# Tuning a nanobody against 3-oxoacyl-ACP reductase

A lone lysine stands out on an otherwise mostly greasy helical surface of 3-oxoacyl-ACP reductase from Actinomycetes. That surface, with a neighboring strand and loops, is the site for our 116-residue nanobody.

The target: MRTRTPHHYLVNNAGNSAQTPLGSTSVETVDALFAVHFKGVFFLTQALAPVLTDGGAIVNLSSGLARFAGDGWSVYGAMKGAIDVLSRYLAKELGPRGIRVNSVAPGPIATDFGGGTMRDNEQARSHMAAQAALGRVGEPDDIGPLIATMLSDRTHWITGQRVEASGGTLL

The starting nanobody: QVQLVESGGGLVRTGGSLRLSCAASGSISGIIVFKWYRQAPGLQREWIATIIPNQSNLYASSVEGRFTGSRENEETVYLYLNNLEPEDTAVYYCEVLLLDTGETYWGQGTQVTVSS

This is the structural model for those sequences.
Amino acid sequence: MRTRTPHHYLVNNAGNSAQTPLGSTSVETVDALFAVHFKGVFFLTQALAPVLTDGGAIVNLSSGLARFAGDGWSVYGAMKGAIDVLSRYLAKELGPRGIRVNSVAPGPIATDFGGGTMRDNEQARSHMAAQAALGRVGEPDDIGPLIATMLSDRTHWITGQRVEASGGTLL
Amino acid sequence: QVQLVESGGGLVRTGGSLRLSCAASGSISGIIVFKWYRQAPGLQREWIATIIPNQSNLYASSVEGRFTGSRENEETVYLYLNNLEPEDTAVYYCEVLLLDTGETYWGQGTQVTVSS
């Protein structure tokens, strides 16, 4: 009918992390990171794409570690870089259905990531804040509204893009 | 291997409600996505709901507003069927997708019958 159909949304936000120093990283660690951060995103998208409404939107969580190198984060950073690439390919494939696909790359956030260092270690947090153009590490409330906006009709002409939200960390 | 058990089906009058459950067990790793389908006699299986961790569920337009999915824990979900009509009579199936492997598993189904 002429009424507006509700749009379906998908947010792919993988949780687990691990450091992967060259020379001592196990196959099991690499396999787990690949399964969680890449295969999980791909297969959830594949399973849900047929049931997403046309005109919907997908946001995949990337990371600033895909852009700036952190000691010991090579595999995690590589997986998040792969998510940026995957998002661009999916945007092209789903574009004929009006489904947009973008990645959002947070910088350092005060959460449990990395053992809670940004949340709980004042010296580490101050050091990272000094590296941000906006002078602070992020909070969860810095990212959620961005994701909601990227999913909304307010960004209807943005697809295939990586949007970093890091307060200008390490420019 | 993953095994799925649906339960909660039964006979109910028009306007009634039921709660279906789907419990997964066995060799489960990673994140699990649950999907609900139904199949009325003589018809093709129809997708009706997907229960996604940590975000809003998806519903087919035929059931939106009447059916609500929820996740009890990592391995068990419910589907609340409200304001049931005779057209909702079907075998209801649960499907699980394991995100780390792409593997899917199906249950045997639970019968829902709505009488006028």
């Amino acid at each position: 009918m002429r009424t507006r159909t509700p749009h379906h949304y998908l947010v792919n936000n993988a949780g687990n992390s691990a450091q992967t120093p060259l020379g001592s990283t196990s196959v099991e660690t690499v396999d787990a990171l690949f399964a969680v951060h890449f295969k999980g995103v791909f297969f959830l998208t594949q399973a849900l794409a047929p049931v997403l409404t046309d005109g919907g939107a997908i946001v995949n969580l990337s990371s600033g570690l895909a852009r700036f190198a952190g000691d010991g984060w090579s595999v995690y950073g590589a997986m998040k870089g792969a998510i940026d690439v995957l998002s661009r390919y999916l945007a092209k494939e789903l574009g004929p259905r009006g489904i947009r696909v973008n990645s959002v790359a947070p910088g350092p956030i005060a959460t449990d990531f990395g053992g809670g260092t940004m949340r709980d270690n004042e010296q580490a947090r101050s050091h990272m804040a000094a590296q941000a153009a906006l002078g602070r590490v992020g909070e969860p409330d810095d990212i959620g509204p961005l994701i909601a906006t990227m999913l909304s009709d307010r960004t209807h002409w943005i697809t295939g893009q990586r949007v970093e939200a890091s307060g200008g960390t390490l420019l | 291997q993953v095994q799925l058990v649906e339960s909660g089906g039964g006979l109910v009058r028009t306007g009634g409600s039921l709660r279906l459950s789907c419990a997964a067990s066995g060799s489960i790793s990673g994140i699990i996505v649950f999907k609900w389908y139904r199949q009325a006699p003589g018809l093709q299986r129809e997708w009706i709901a997907t229960i996604i961790p940590n975000q809003s569920n998806l519903y087919a337009s035929s059931v939106e507003g009447r059916f609500t999915g929820s996740r009890e824990n990592e391995e068990t979900v419910y589907l609340y069927l409200n304001n049931l009509e005779p057209e909702d009579t079907a075998v209801y199936y649960c499907e699980v997708l394991l995100l780390d492997t792409g593997e899917t598993y199906w249950g045997q189904g639970t019968q829902v019958t709505v009488s006028s």

Every structure and outcome here is computed, with no experimental confirmation. Numbering runs sequentially along each chain, without an antibody scheme. Each round changes the incumbent, the best design so far.

## I to L at position 52, L to P at 58, Y to W at 59

In the binder's CDR2, I52 and L58 rest on the target's L48. L58 also meets the target's H8, which Y59 grazes. How does the variant's predicted affinity compare with the incumbent's? It falls short.

No reliable pose emerges. Proline may distort the backbone, though any of the three could be responsible.

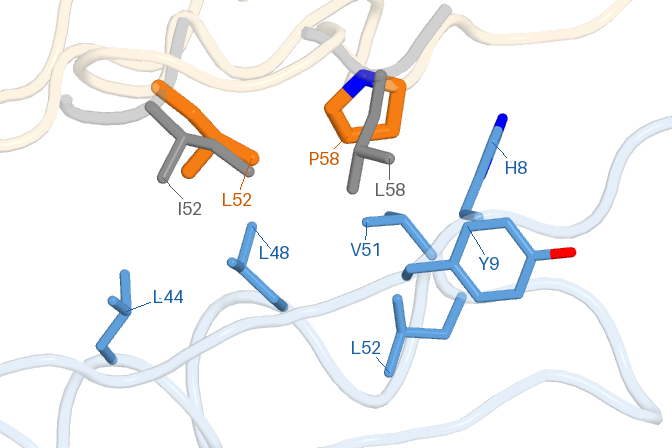
Binder L to P at 58 and I to L at 52 near target H8 and L48, with old side chains gray, new ones orange and target residues blue. Throughout, dashed lines are the polar contacts of just the one model drawn; the text goes by what most predictions agree on, which may be fewer bonds.

## Q to M at position 55, L to K at 58, L to S at 99

The binder's Q55 (CDR2) hydrogen-bonds to the backbone of target V11. L58 covers target H8 and L48, and L99 (CDR3) meets target L44. Does predicted recognition improve? No, it worsens greatly.

The model cannot place this variant confidently. Losing a polar anchor and two greasy side chains together is plausibly too much.

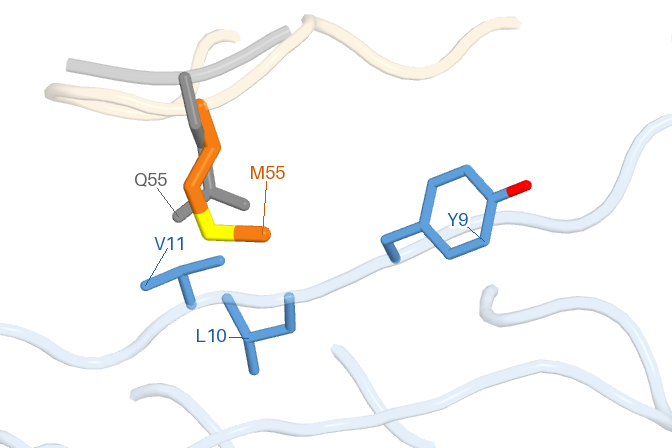
Binder Q to M at 55, overlaid on the earlier pose beside target Y9, L10 and V11.

## I to L at position 32, T to V at 50, Q to N at 55

The binder's I32 (CDR1) has no steady partner, T50 (CDR2) lies against target L48, and Q55 bonds to target V11's backbone. Is binding predicted to be weaker or stronger? Stronger, most likely, and this becomes the incumbent.

L32 stays free, V50 keeps the contact with target L48, and N55 bonds to target L10's backbone. Trading a hydroxyl for a methyl probably suits the leucine opposite, though no change is tested alone.

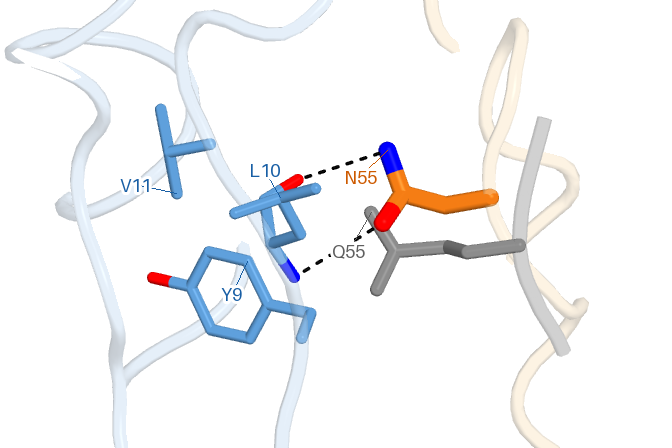
Binder Q to N at 55 beside target Y9, L10 and V11.

## V to N at position 50, L to M at 58, L to F at 97

The binder's V50 sits on target L48, L58 now leans on target H7, and L97 (CDR3) brushes target F43, L44 and A47. Does the variant show enhanced predicted affinity? No, it is sharply diminished.

There is no dependable pose. An amide may be a poor partner for leucine, or the new ring may crowd the helix.

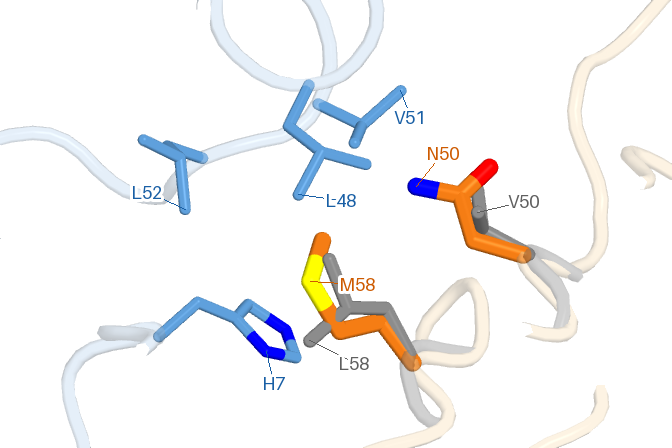
Binder L to M at 58 and V to N at 50, overlaid on the earlier pose near target H7 and L48.

## V to F at position 33, I to V at 52, T to K at 101

The binder's V33 (CDR1) and I52 share target L44, and I52 also reaches target L48. T101 (CDR3) skims target K39 and F43. Where does predicted affinity stand against the incumbent's? Far below it.

The placement is uncertain. Resizing two packing residues could spoil the fit, and the new lysine might repel the target's K39.

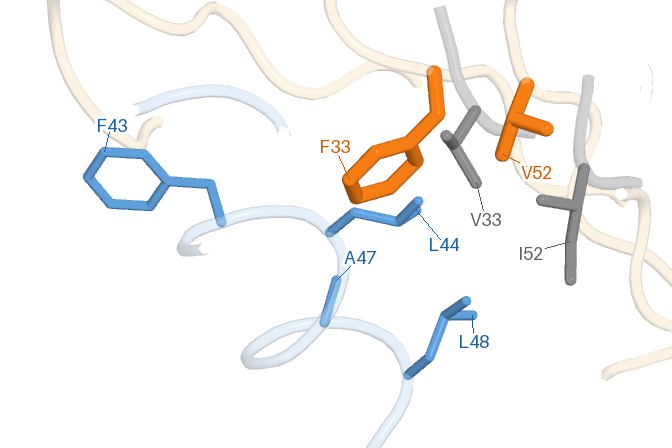
Binder V to F at 33 and I to V at 52 near target L44 and L48.

## D to R at position 100, T to D at 101

In CDR3, the binder's D100 bonds through its backbone to target K39, which T101 only grazes. Does this pair improve modelled recognition? No, it is about the same, and the incumbent stays.

R100 keeps the bond, which needs no particular side chain, while D101 has no steady contact. Binder L32 gains target G40, V50 gains target V51, and L99 trades target L44 for A35. These shifts may roughly cancel.

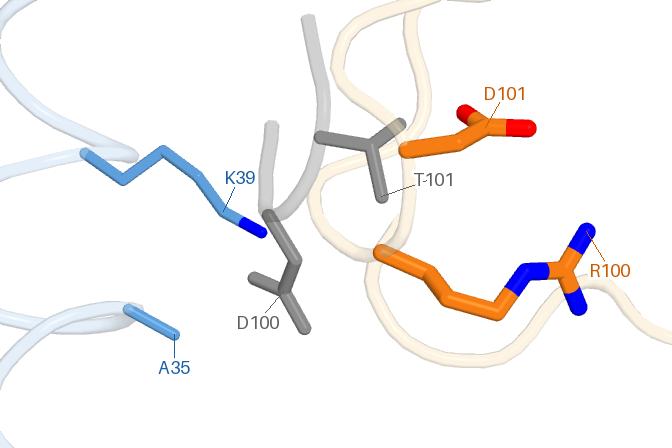
Binder D to R at 100 and T to D at 101 near target A35 and K39.

## N to D at positions 54 and 55, Y to I at 59

In the binder's CDR2, N54 has no steady partner, N55 bonds to target L10's backbone, and Y59 brushes target H7. Would the modelled binding be weaker or stronger? Weaker, most likely.

The pose shifts, none of the new residues holds a contact, and binder V33 leaves target L44. Aspartate cannot donate a hydrogen bond as asparagine can, which may loosen the hold on the strand.

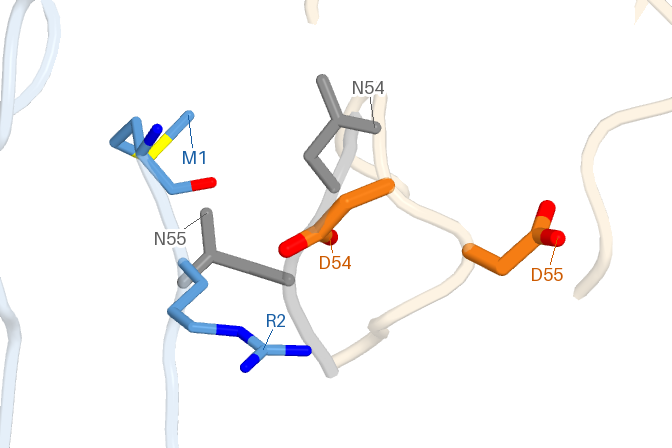
Binder N to D at 54 and 55, with the old binder overlaid on the new pose near target M1 and R2.

## V to L at position 33, L to W at 58, L to E at 97

The binder's V33 contacts target L44, L58 contacts target H7, and L97 lightly touches target F43, L44 and A47. Is predicted affinity enhanced? No, it drops steeply.

No convincing complex forms. Added bulk and a charge beside the greasy helix are both suspects.

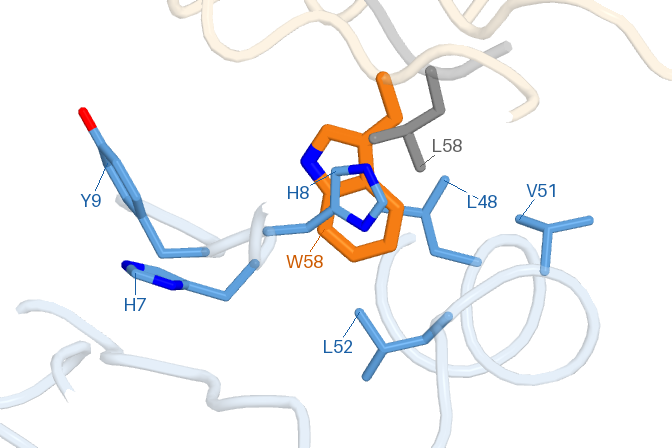
Binder L to W at 58 near target H7, H8, Y9 and L48.

## L to F at position 58, Y to F at 59, G to S at 102

The binder's L58 rests on target H7, Y59 grazes it, and G102 (CDR3) skims target F43. How does the variant compare in computed affinity? It falls far short.

Again the pose is unresolved. As with tryptophan, a ring at 58 may fit badly, but the companion changes cloud that reading.

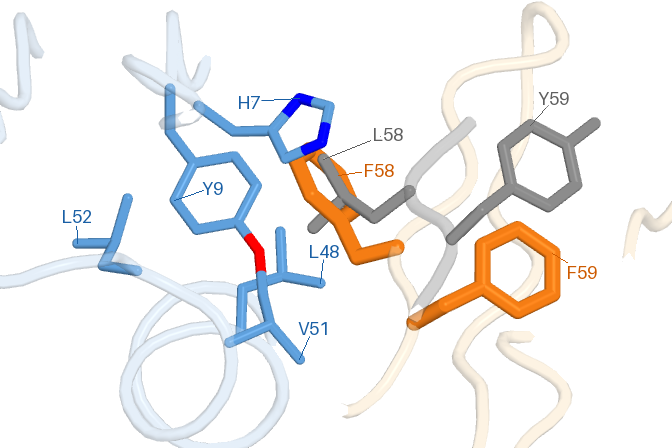
Binder L to F at 58 and Y to F at 59 near target H7, Y9 and L48.

## G to R at position 30, S to P at 56, L to M at 58

The binder's G30 (CDR1) and S56 (CDR2) lack steady contacts, while L58 meets target H7. Do these changes improve predicted recognition? Yes, and the variant becomes the incumbent.

R30 stays free, P56 settles on target Y9, and M58 reaches target H8 and L52. The binder's framework E64 gains packing and a hydrogen bond with target H7. Proline often sits well on aromatic rings, and flexible methionine may suit this uneven edge. M58 also appeared in round 4, so it evidently guarantees nothing by itself.

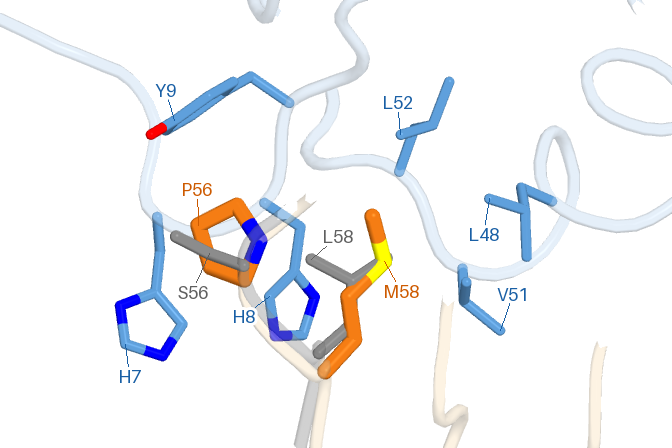
Binder L to M at 58 and S to P at 56 near target H8, Y9 and L52.

## R to H at position 30, M to Q at 58, D to T at 100

The binder's R30 is free, M58 lies on target H8 and L52, and D100's backbone bonds to target K39. Weaker or stronger, by prediction? Probably weaker.

H30 stays free. Q58 keeps target H8 and bonds to Y9's backbone but drops L52. T100 keeps its bond and adds target A35 and V36, while L99 gains target G40. However, binder P56 and E64 lose target Y9 and H7, which may outweigh the gains.

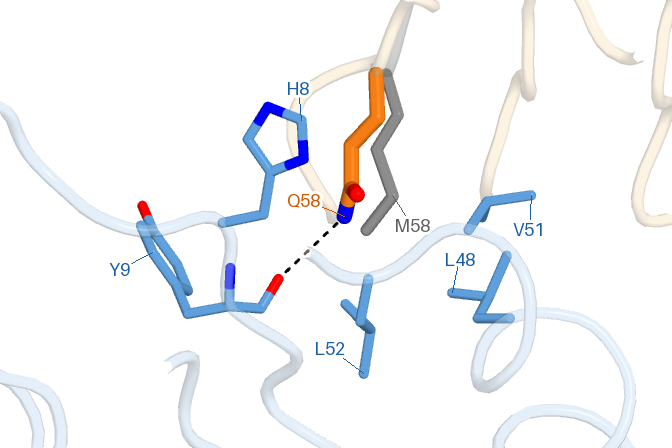
Binder M to Q at 58 near target H8, Y9 and L52.

## N to Y at position 55, L to F at 99

In this incumbent, binder N55 bonds to target V11's backbone, and L99 covers target F43 and L44. Do two aromatic rings enhance predicted affinity? No, it is greatly diminished.

Y55 keeps the bond and lies against target L10 and V11. F99 moves to target A35 and a backbone bond with G40. Binder L32 gains target L44 as I52 loses it, P56 leaves target Y9, and E64 loses its bond to target H7. The rings seem to find room at their neighbors' expense.

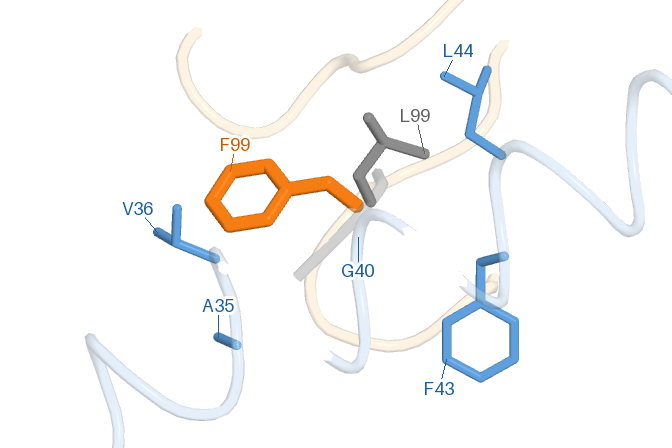
Binder L to F at 99 near target A35, G40, F43 and L44.

## N to R at position 55, L to A at 99

Again, binder N55 holds target V11's backbone and L99 sits on target F43 and L44. How does this pair's predicted affinity measure up? It trails the incumbent's.

R55 preserves the bond, but A99 only brushes target K39 and F43. Binder L32 and L97 pick up target F43, while P56 loses target Y9, and Y59 and E64 lose their bonds to target H8 and H7. Alanine may be too small, or arginine may disturb CDR2.

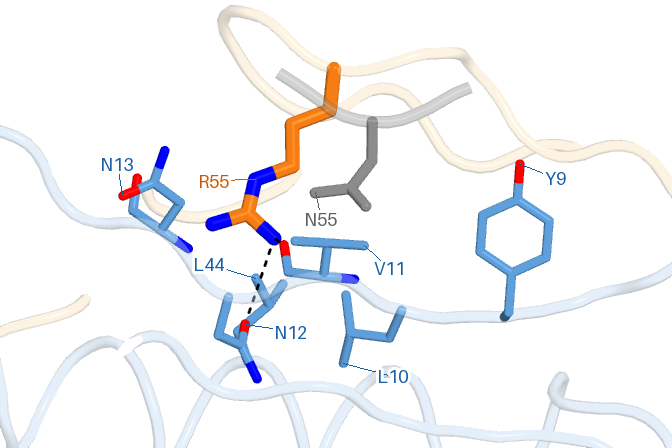
Binder N to R at 55 near target Y9, L10, V11 and N12.

## K to H at position 35, N to D at 55

The binder's K35 (CDR1) and N55 bond to the backbone of target A47 and V11, respectively. Is modelled recognition improved? No, it is much worse.

Both bonds vanish and the pose shifts. Binder M58 slides from target H8 to H7, P56 leaves target Y9, and Y59 loses its bond to target H8. Histidine probably lacks lysine's reach, and aspartate again fails to hold the strand.

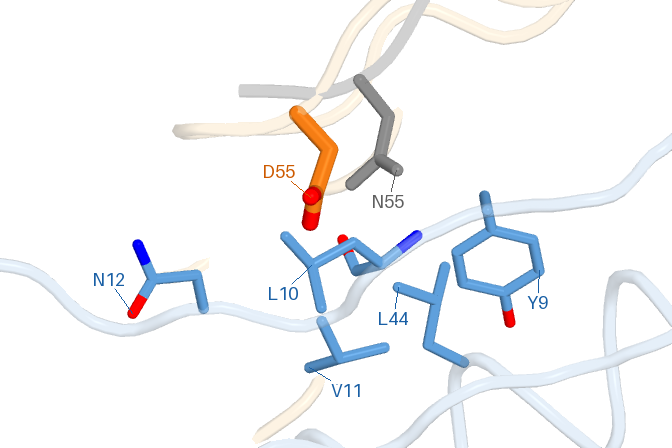
Binder N to D at 55 near target L10, V11 and N12.

## D to R at position 100, T to D at 101, on the newer incumbent

The binder's D100 still bonds through its backbone to target K39, and T101 grazes target K39 and F43. Is predicted binding weaker or stronger this time? Stronger, most likely, so both changes are kept.

R100 retains the bond and D101 just touches target K39. Binder L32 gains target G40, L97 gains target F43, and L99 gains target A35, while I52 and L99 leave target L44. The contacts do not clearly explain why a pair that was neutral in round 6 helps here, but the intervening changes apparently matter.

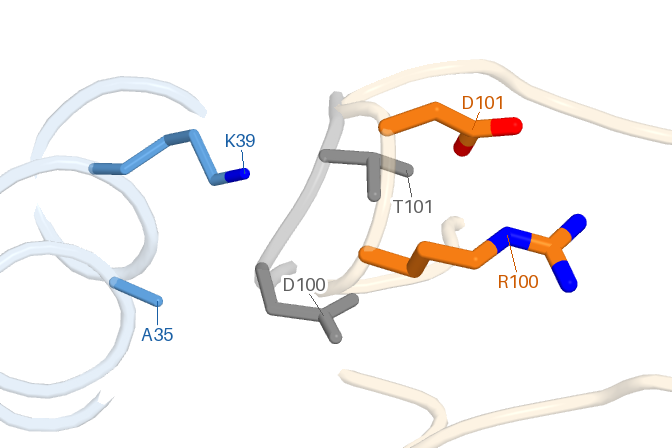
Binder D to R at 100 and T to D at 101 near target A35 and K39.

## What this target wants

The best design combines rounds 3, 10 and 15. It has a confidently modelled interface and is predicted to bind far better than the start.

Its sequence: QVQLVESGGGLVRTGGSLRLSCAASGSISRILVFKWYRQAPGLQREWIAVIIPNNPNMYASSVEGRFTGSRENEETVYLYLNNLEPEDTAVYYCEVLLLRDGETYWGQGTQVTVSS

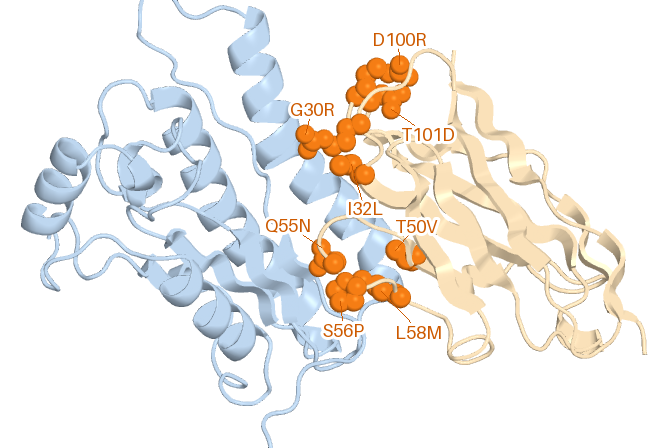
The final complex, with the target pale blue, the binder pale orange and side chains that differ from the start as orange spheres.

The predictions favor modest aliphatic side chains against the helical surface: binder L32 on target G40, V33 on L44, V50 and I52 on L48, L97 on F43, and L99 on A35. Framework W47 covers target V51.

Polar anchors mostly involve backbone. The binder's long K35 reaches target A47, the small amide of N55 holds target V11, and the backbone at binder positions 99 and 100 bonds to target K39. At the loop edge, the models favor rigid P56 on target Y9, flexible M58 on target H8, and E64 on target H7. Variants that let go of this edge are all predicted to bind less well.

The predictions argue against aspartate at binder position 55, a shorter residue at 35, extra bulk at 33 and 97, rings or charge at 58, resizing L99, and polar groups facing the greasy helix. Since changes always come in groups, each warning remains an inference.